# Tuning an antibody Fv against an EthD family reductase

The target is an EthD family reductase from Halioglobus maricola.

Target sequence: MLGEHIVIKLVYCIAKRDDVDLADFYRIWLEEHGPLVKSLASDLQAVKYVQSHTILPQVNQMFKGARDGLGDPFEGITEVWWESEEDLTQALQTPEGLRAAARLVEDESRIIDFAKSRVFMTEEHTIF

Starting Fv, numbered sequentially along each chain: VH: QVQLQESGPGLVAPSQSLSITCTVSGFSPEFYLINWVRQPPGKGLEWLGMIAFFNATFYNSALKSRLSISKDNSKSQVFLKMNSLHTDDTARYYCARGNYTYFKYWGQGTTLTVSS VL: DIVLTQSPASLSASVGETVTITCRASGNVERFFAWYQQKQGKSPQLLVYYSSRLADGVPSRFSGSGSGTQYSLKINSLQPEDFGSYYCQHAYDYPLTFGGGTKLEIK

Every structure and outcome below is a computed view of the interface, and none comes from a lab measurement.

## 1. Heavy F53L and F54L, light R53Y and Y92K

This variant is predicted to destabilize the complex severely. In the starting design, heavy Phe53 rests on target Leu98, and heavy Phe54 covers target Thr89, Leu92 and Gln93. Light Arg53 forms a salt bridge with target Glu106, while light Tyr92 lies against target Arg99. The variant cannot be placed reliably, so lost aromatic surface and a lost charge pair are only plausible causes. The start remains the working design.

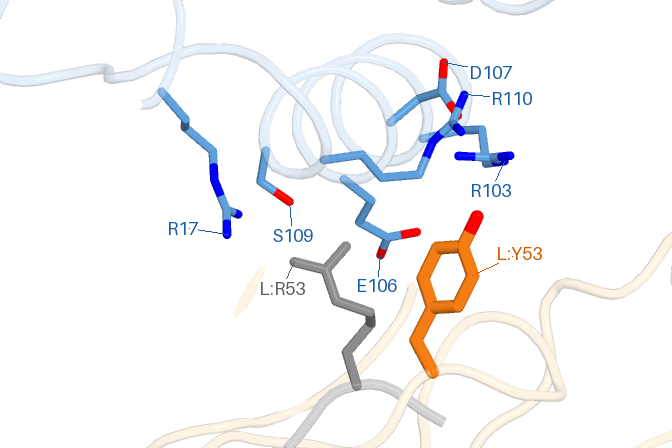
Light R53Y is shown with the old side chain in gray, the new one in orange and target residues, including Arg17, Glu106 and Ser109, in blue. Each close-up shows one of several predicted models, with close polar atoms joined by dashes; some don't hold up in repeat predictions, and the text doesn't count them.

## 2. Heavy F54S, light F32Y, Y50R and R53K

The prediction is a less stable complex. Heavy Ser54 hydrogen bonds to target Gln93 but gives up the ring's broad packing. Light Arg50 pairs with target Glu106 in place of light residue 53, yet sits close to the like-charged target Arg103. Heavy Phe53 and Phe58 also leave target Leu98 and Pro95, respectively. The new polar contacts may not repay the lost packing.

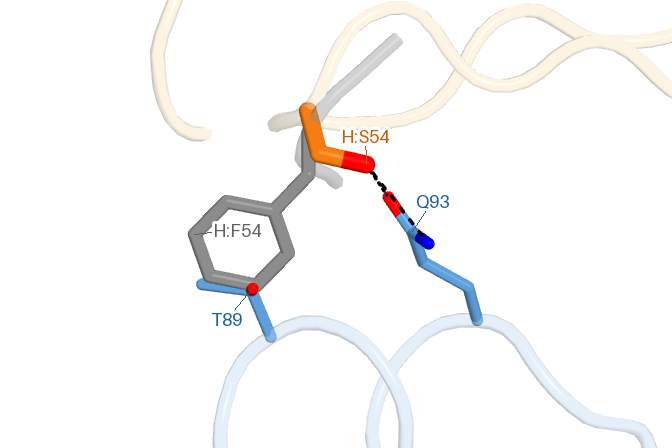
Heavy F54S appears beside target Thr89 and Gln93, with the old binder overlaid on the new pose.

## 3. Heavy F53L and Y100H, light Y50N and Y92E

Together these are predicted to destabilize the complex greatly. Beforehand, heavy Tyr100 covers a nonpolar patch of target Ala101, Ala102 and Val105, and light Tyr50 hydrogen bonds to target Arg103. Smaller or more polar side chains may cover this helix poorly, but there is no dependable structure to check that against.

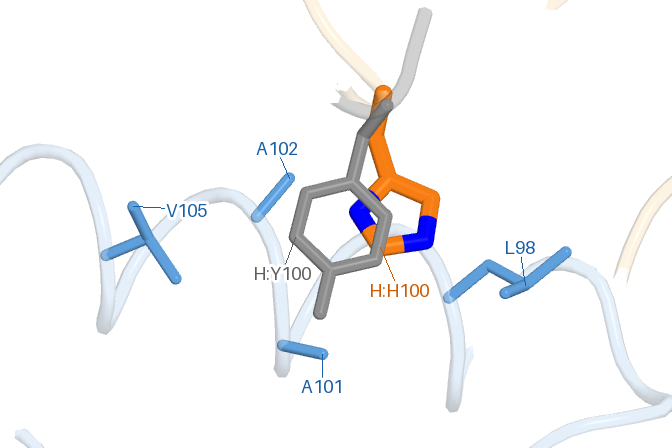
Heavy Y100H is drawn with target Leu98, Ala101, Ala102 and Val105.

## 4. Light F32Y, Y50N and Y92Q

A large destabilization is predicted. Light Phe32 and Tyr50 normally lie along target Arg99, Arg103 and Glu106, whereas their replacements only graze the helix. Light Gln92 keeps the backbone hydrogen bond to target Arg99 but loses the packing. Long charged side chains have nonpolar stems, and covering them appears to matter here.

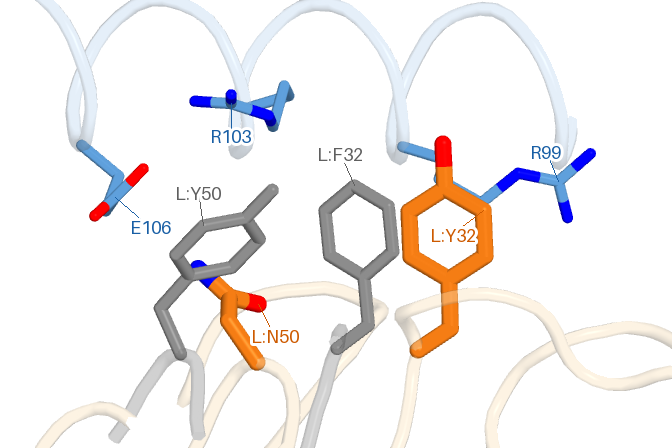
Light F32Y and Y50N are shown with target Arg99, Arg103 and Glu106.

## 5. Heavy F54G and F58W, light F32L and Y92F

This set is predicted to destabilize the complex sharply. Heavy Gly54 removes the side chain that meets target Thr89, Leu92 and Gln93, and heavy Trp58 adds bulk where phenylalanine meets target Pro95. Either could hurt, as could the light chain changes beside target Arg99, but the modelled arrangement is too uncertain to tell.

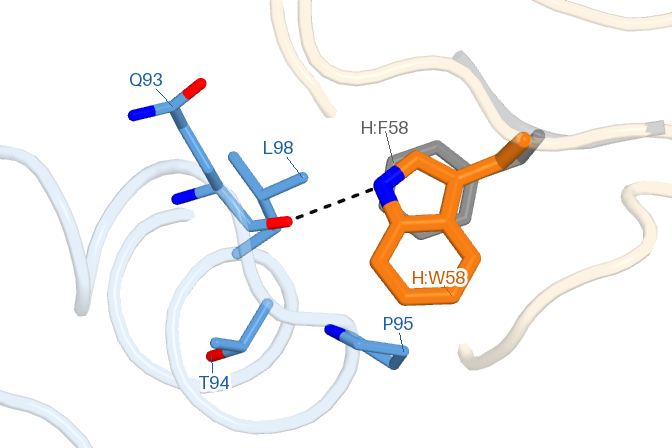
Heavy F58W appears with target Gln93, Thr94, Pro95 and Leu98.

## 6. Heavy F53Y, Y100L and T101L, light A91S

This variant is predicted to stabilize the complex and becomes the working design. Heavy Thr101 has no lasting contact, but leucine there reaches target Ala102 and Glu106. Heavy Leu100 holds target Ala101 and Ala102 while releasing Val105, and heavy Tyr53 stays on target Leu98. Light Ser91 does not engage the target. The added nonpolar contact from heavy Leu101 is a likely contributor, though it is not tested alone.

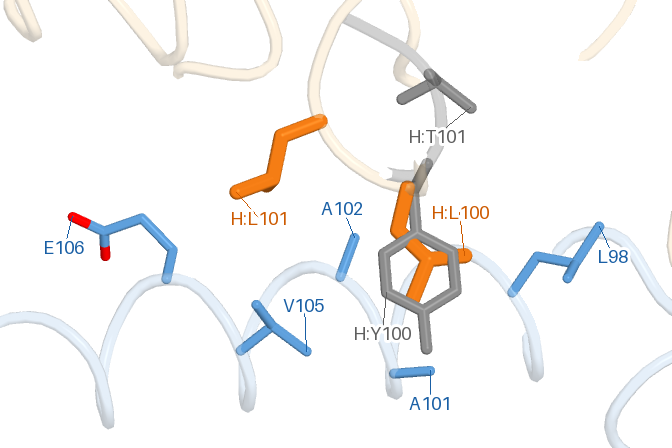
Heavy Y100L and T101L are drawn with target Leu98, Ala101, Ala102, Val105 and Glu106.

## 7. Heavy A52G, G98A and Y102K, light R53K

The prediction is a more stable complex, so all four substitutions carry forward. Light Lys53 keeps the salt bridge to target Glu106, adds packing against it and hydrogen bonds to target Ser109. The heavy positions make no steady contact before or after, and might act through loop shape. Light R53K is also part of variant 2, so it does not guarantee a gain.

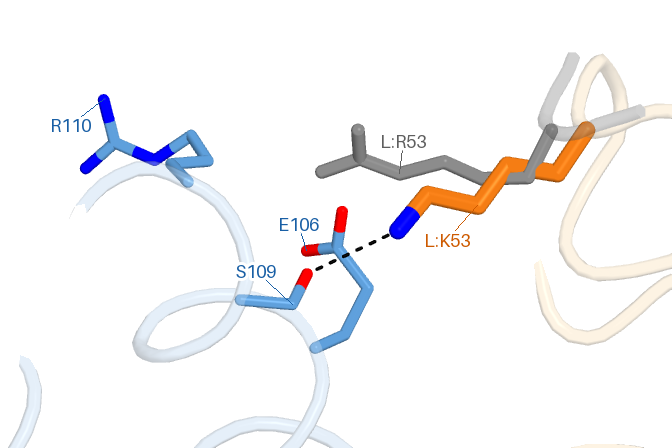
Light R53K is shown with target Glu106, Ser109 and Arg110.

## 8. Heavy F58Y, light Y50L, Y92K and Y94W

Relative to the working design, these are predicted to destabilize the complex. Heavy Tyr58 trades packing across target Thr94, Pro95 and Leu98 for a hydrogen bond to the backbone of target Gln93. Light Lys92 brings a positive charge beside target Arg99. Light Leu50 and Trp94 keep their predecessors' partners, which makes the lost packing and charge repulsion the likelier causes.

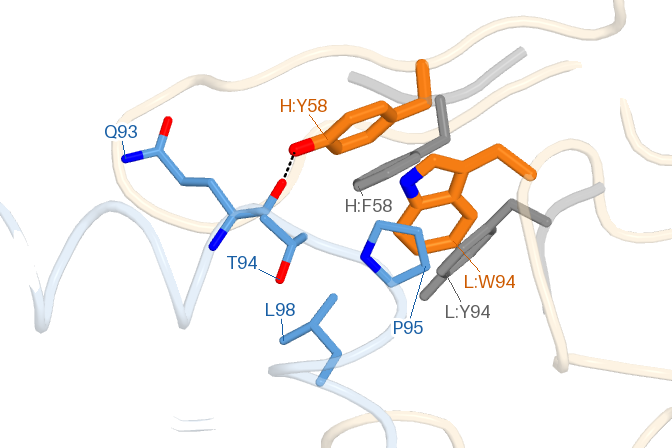
Light Y94W and heavy F58Y appear with target Gln93, Thr94, Pro95 and Leu98.

## 9. Light F32L, K53M, Y92W and D93Y

Predicted stability falls steeply. Light Met53 cannot keep the salt bridge to target Glu106, and light Tyr93 loses the one that aspartate makes with target Arg99. Light Leu32 also lets go of that arginine, although light Trp92 still leans on it. The binder shifts on the target, possibly because these anchors are gone.

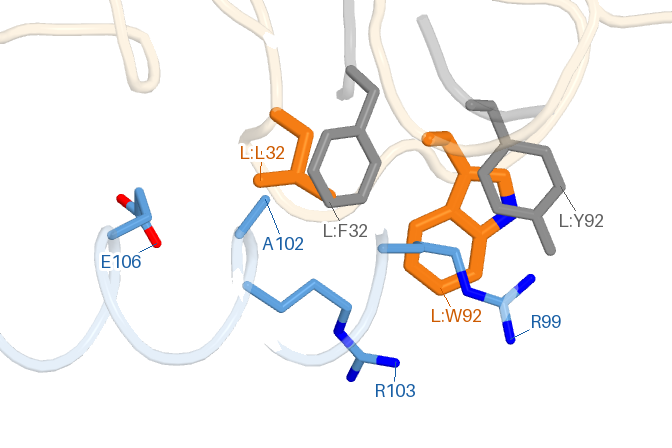
Light F32L and Y92W are drawn with target Arg99, Ala102, Arg103 and Glu106.

## 10. Heavy Y53W and L100P, light Y92E and Y94Q

The complex is predicted to be strongly destabilized. Light Glu92 gains salt bridges to target Arg99 and Arg103, and heavy Trp53 spreads over target Leu92, Leu98 and Ala101. However, light Gln94 only brushes target Pro95 and Leu98, heavy Pro100 swaps target Ala101 for Val105, and light Lys53 loses its salt bridge. Exposed charge pairs probably make up poorly for disturbed packing.

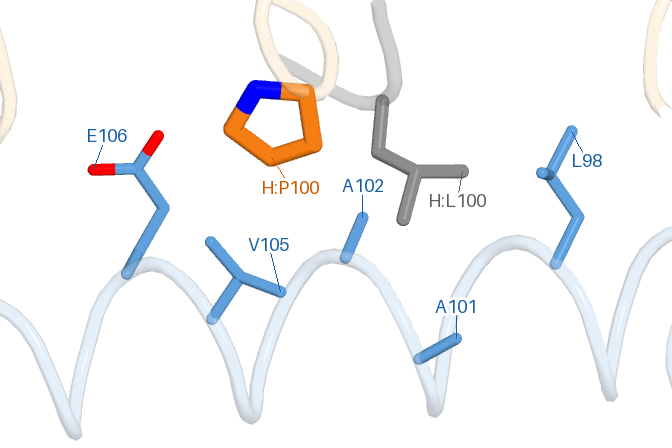
Heavy L100P is shown with target Leu98, Ala101, Ala102, Val105 and Glu106.

## 11. Light F32E, Y92Q and D93E

These substitutions are predicted to destabilize the complex by a wide margin. Light Glu32 pairs with target Arg103 but lacks the ring's packing against it and target Ala102. Light Gln92 retains only the backbone hydrogen bond to target Arg99, and light Glu93 loses the salt bridge there. Complementary charge seems insufficient beside these arginines.

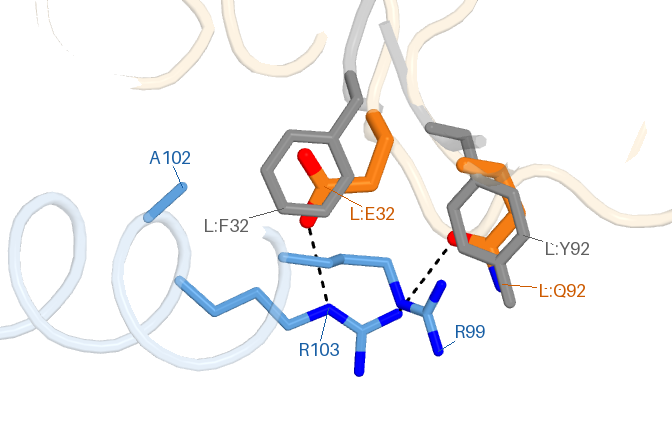
Light F32E and Y92Q appear with target Arg99, Ala102 and Arg103.

## 12. Heavy Y53F, F58Y and L101H, light R31E

The predicted result is a much less stable complex. Heavy His101 meets target Leu98 and Arg99 instead of Ala102 and Glu106. Heavy Phe53 moves onto target Thr89, Leu92 and Gln93, heavy Phe54 loses most of that patch, and heavy Tyr58 is left with glancing contact. Light Glu31 finds no partner. The rearranged heavy loops appear to fit less well.

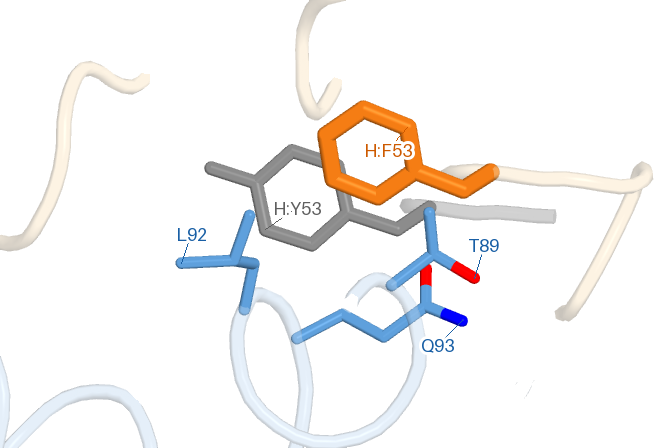
Heavy Y53F is drawn with target Thr89, Leu92 and Gln93, with the old binder superimposed on the new pose.

## 13. Heavy F103M, light E30D and S51A

This set is predicted to stabilize the complex and joins the working design. None of these positions touches the target consistently, before or after. Heavy Leu101 does extend onto target Val105, which could reflect a small adjustment of its loop, but direct contacts do not reveal which substitution helps.

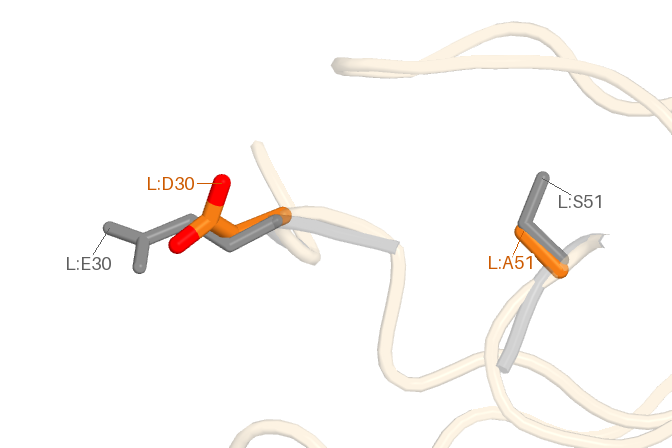
Light E30D and S51A are shown, with no target residue near enough to draw.

## 14. Heavy L100P, light Y50A and D93I

A major destabilization is predicted. Heavy Pro100 loses target Ala101, and neighboring heavy Leu101 slips off target Val105, perhaps because proline constrains the loop. Light Ala50 cannot make tyrosine's hydrogen bond to target Arg103. Light Asp93 is only marginally in contact in this working design, so its replacement explains less.

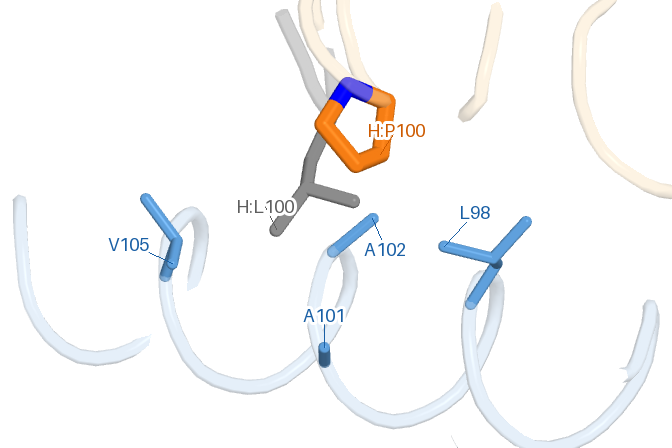
Heavy L100P appears with target Leu98, Ala101, Ala102 and Val105.

## 15. Heavy F54Y and L101F, light R31I and D93R

This variant is predicted to destabilize the complex substantially. Heavy Phe101 abandons target Val105 and Glu106 for Leu98 and Arg99. Heavy Phe58 and light Tyr94 both lose target Leu98, suggesting that the new ring displaces them. Heavy Tyr54 also loses target Leu92, and the contact light Ile31 gains with target Glu106 apparently cannot compensate.

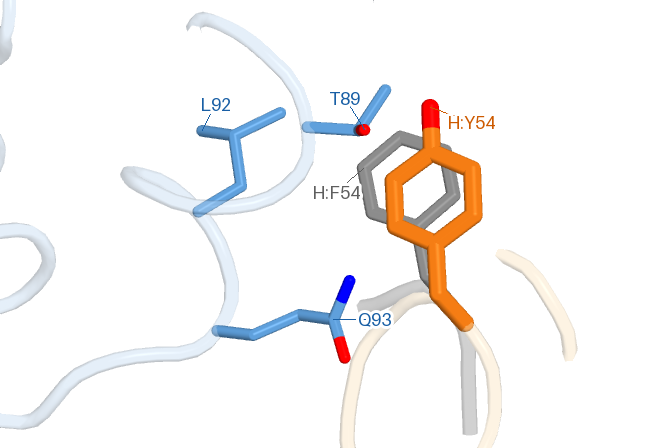
Heavy F54Y is drawn with target Thr89, Leu92 and Gln93.

## 16. Heavy Y53D and F54L, light Y94E

The complex is predicted to be far less stable. In the working design, heavy Tyr53 and light Tyr94 both contact target Leu98, and heavy Phe54 contacts target Leu92. Carboxylates would be expected to suit this nonpolar surface badly, although no trustworthy binding geometry emerges to confirm it.

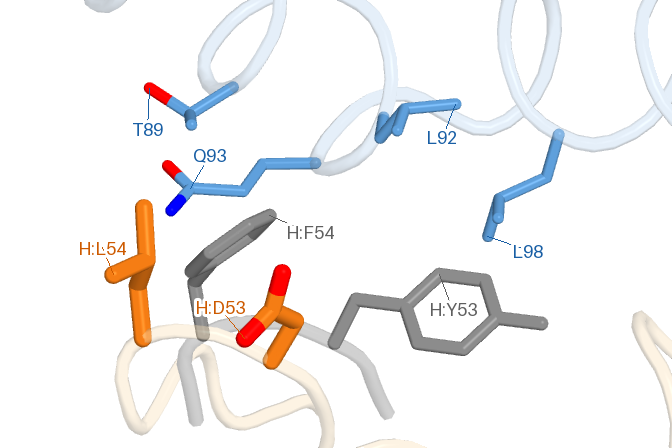
Heavy F54L and Y53D are shown with target Thr89, Leu92, Gln93 and Leu98.

## What this target wants from a binder

The best design is variant 13, which also carries the substitutions of variants 6 and 7. Its interface is modelled with confidence, and its complex is predicted to be far more stable than the starting one.

Final Fv: VH: QVQLQESGPGLVAPSQSLSITCTVSGFSPEFYLINWVRQPPGKGLEWLGMIGYFNATFYNSALKSRLSISKDNSKSQVFLKMNSLHTDDTARYYCARANLLKMKYWGQGTTLTVSS VL: DIVLTQSPASLSASVGETVTITCRASGNVDRFFAWYQQKQGKSPQLLVYYASKLADGVPSRFSGSGSGTQYSLKINSLQPEDFGSYYCQHSYDYPLTFGGGTKLEIK

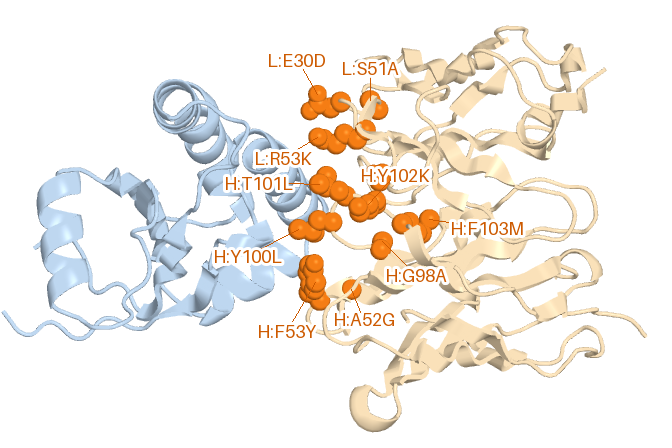
The whole final complex is shown with the target in pale blue, the binder in pale orange and side chains that differ from the start as orange spheres.

The predictions favor broad nonpolar coverage of the mostly helical surface from target Thr89 to Ser109. Because substitutions always come in groups, the preference at any single position is an inference.

Around target Leu92, Pro95 and Leu98, they favor the rings of heavy Tyr53, Phe54 and Phe58 and light Tyr94. Over target Ala101, Ala102 and Val105, they favor leucines at heavy 100 and 101. Along target Arg99 and Arg103, they favor light Phe32, Tyr50 and Tyr92, which together supply packing and hydrogen bonds. Target Glu106 suits a positive partner at light 53, with lysine in the best design. Modest changes outside the contact surface can also improve predicted stability.

The predictions argue against trading those rings for small or charged side chains, even when new salt bridges form. They also disfavor proline at heavy 100 and histidine or phenylalanine at heavy 101. Even an added hydroxyl calls for caution, since tyrosine at heavy 54, heavy 58 or light 32 appears only in variants predicted to destabilize the complex.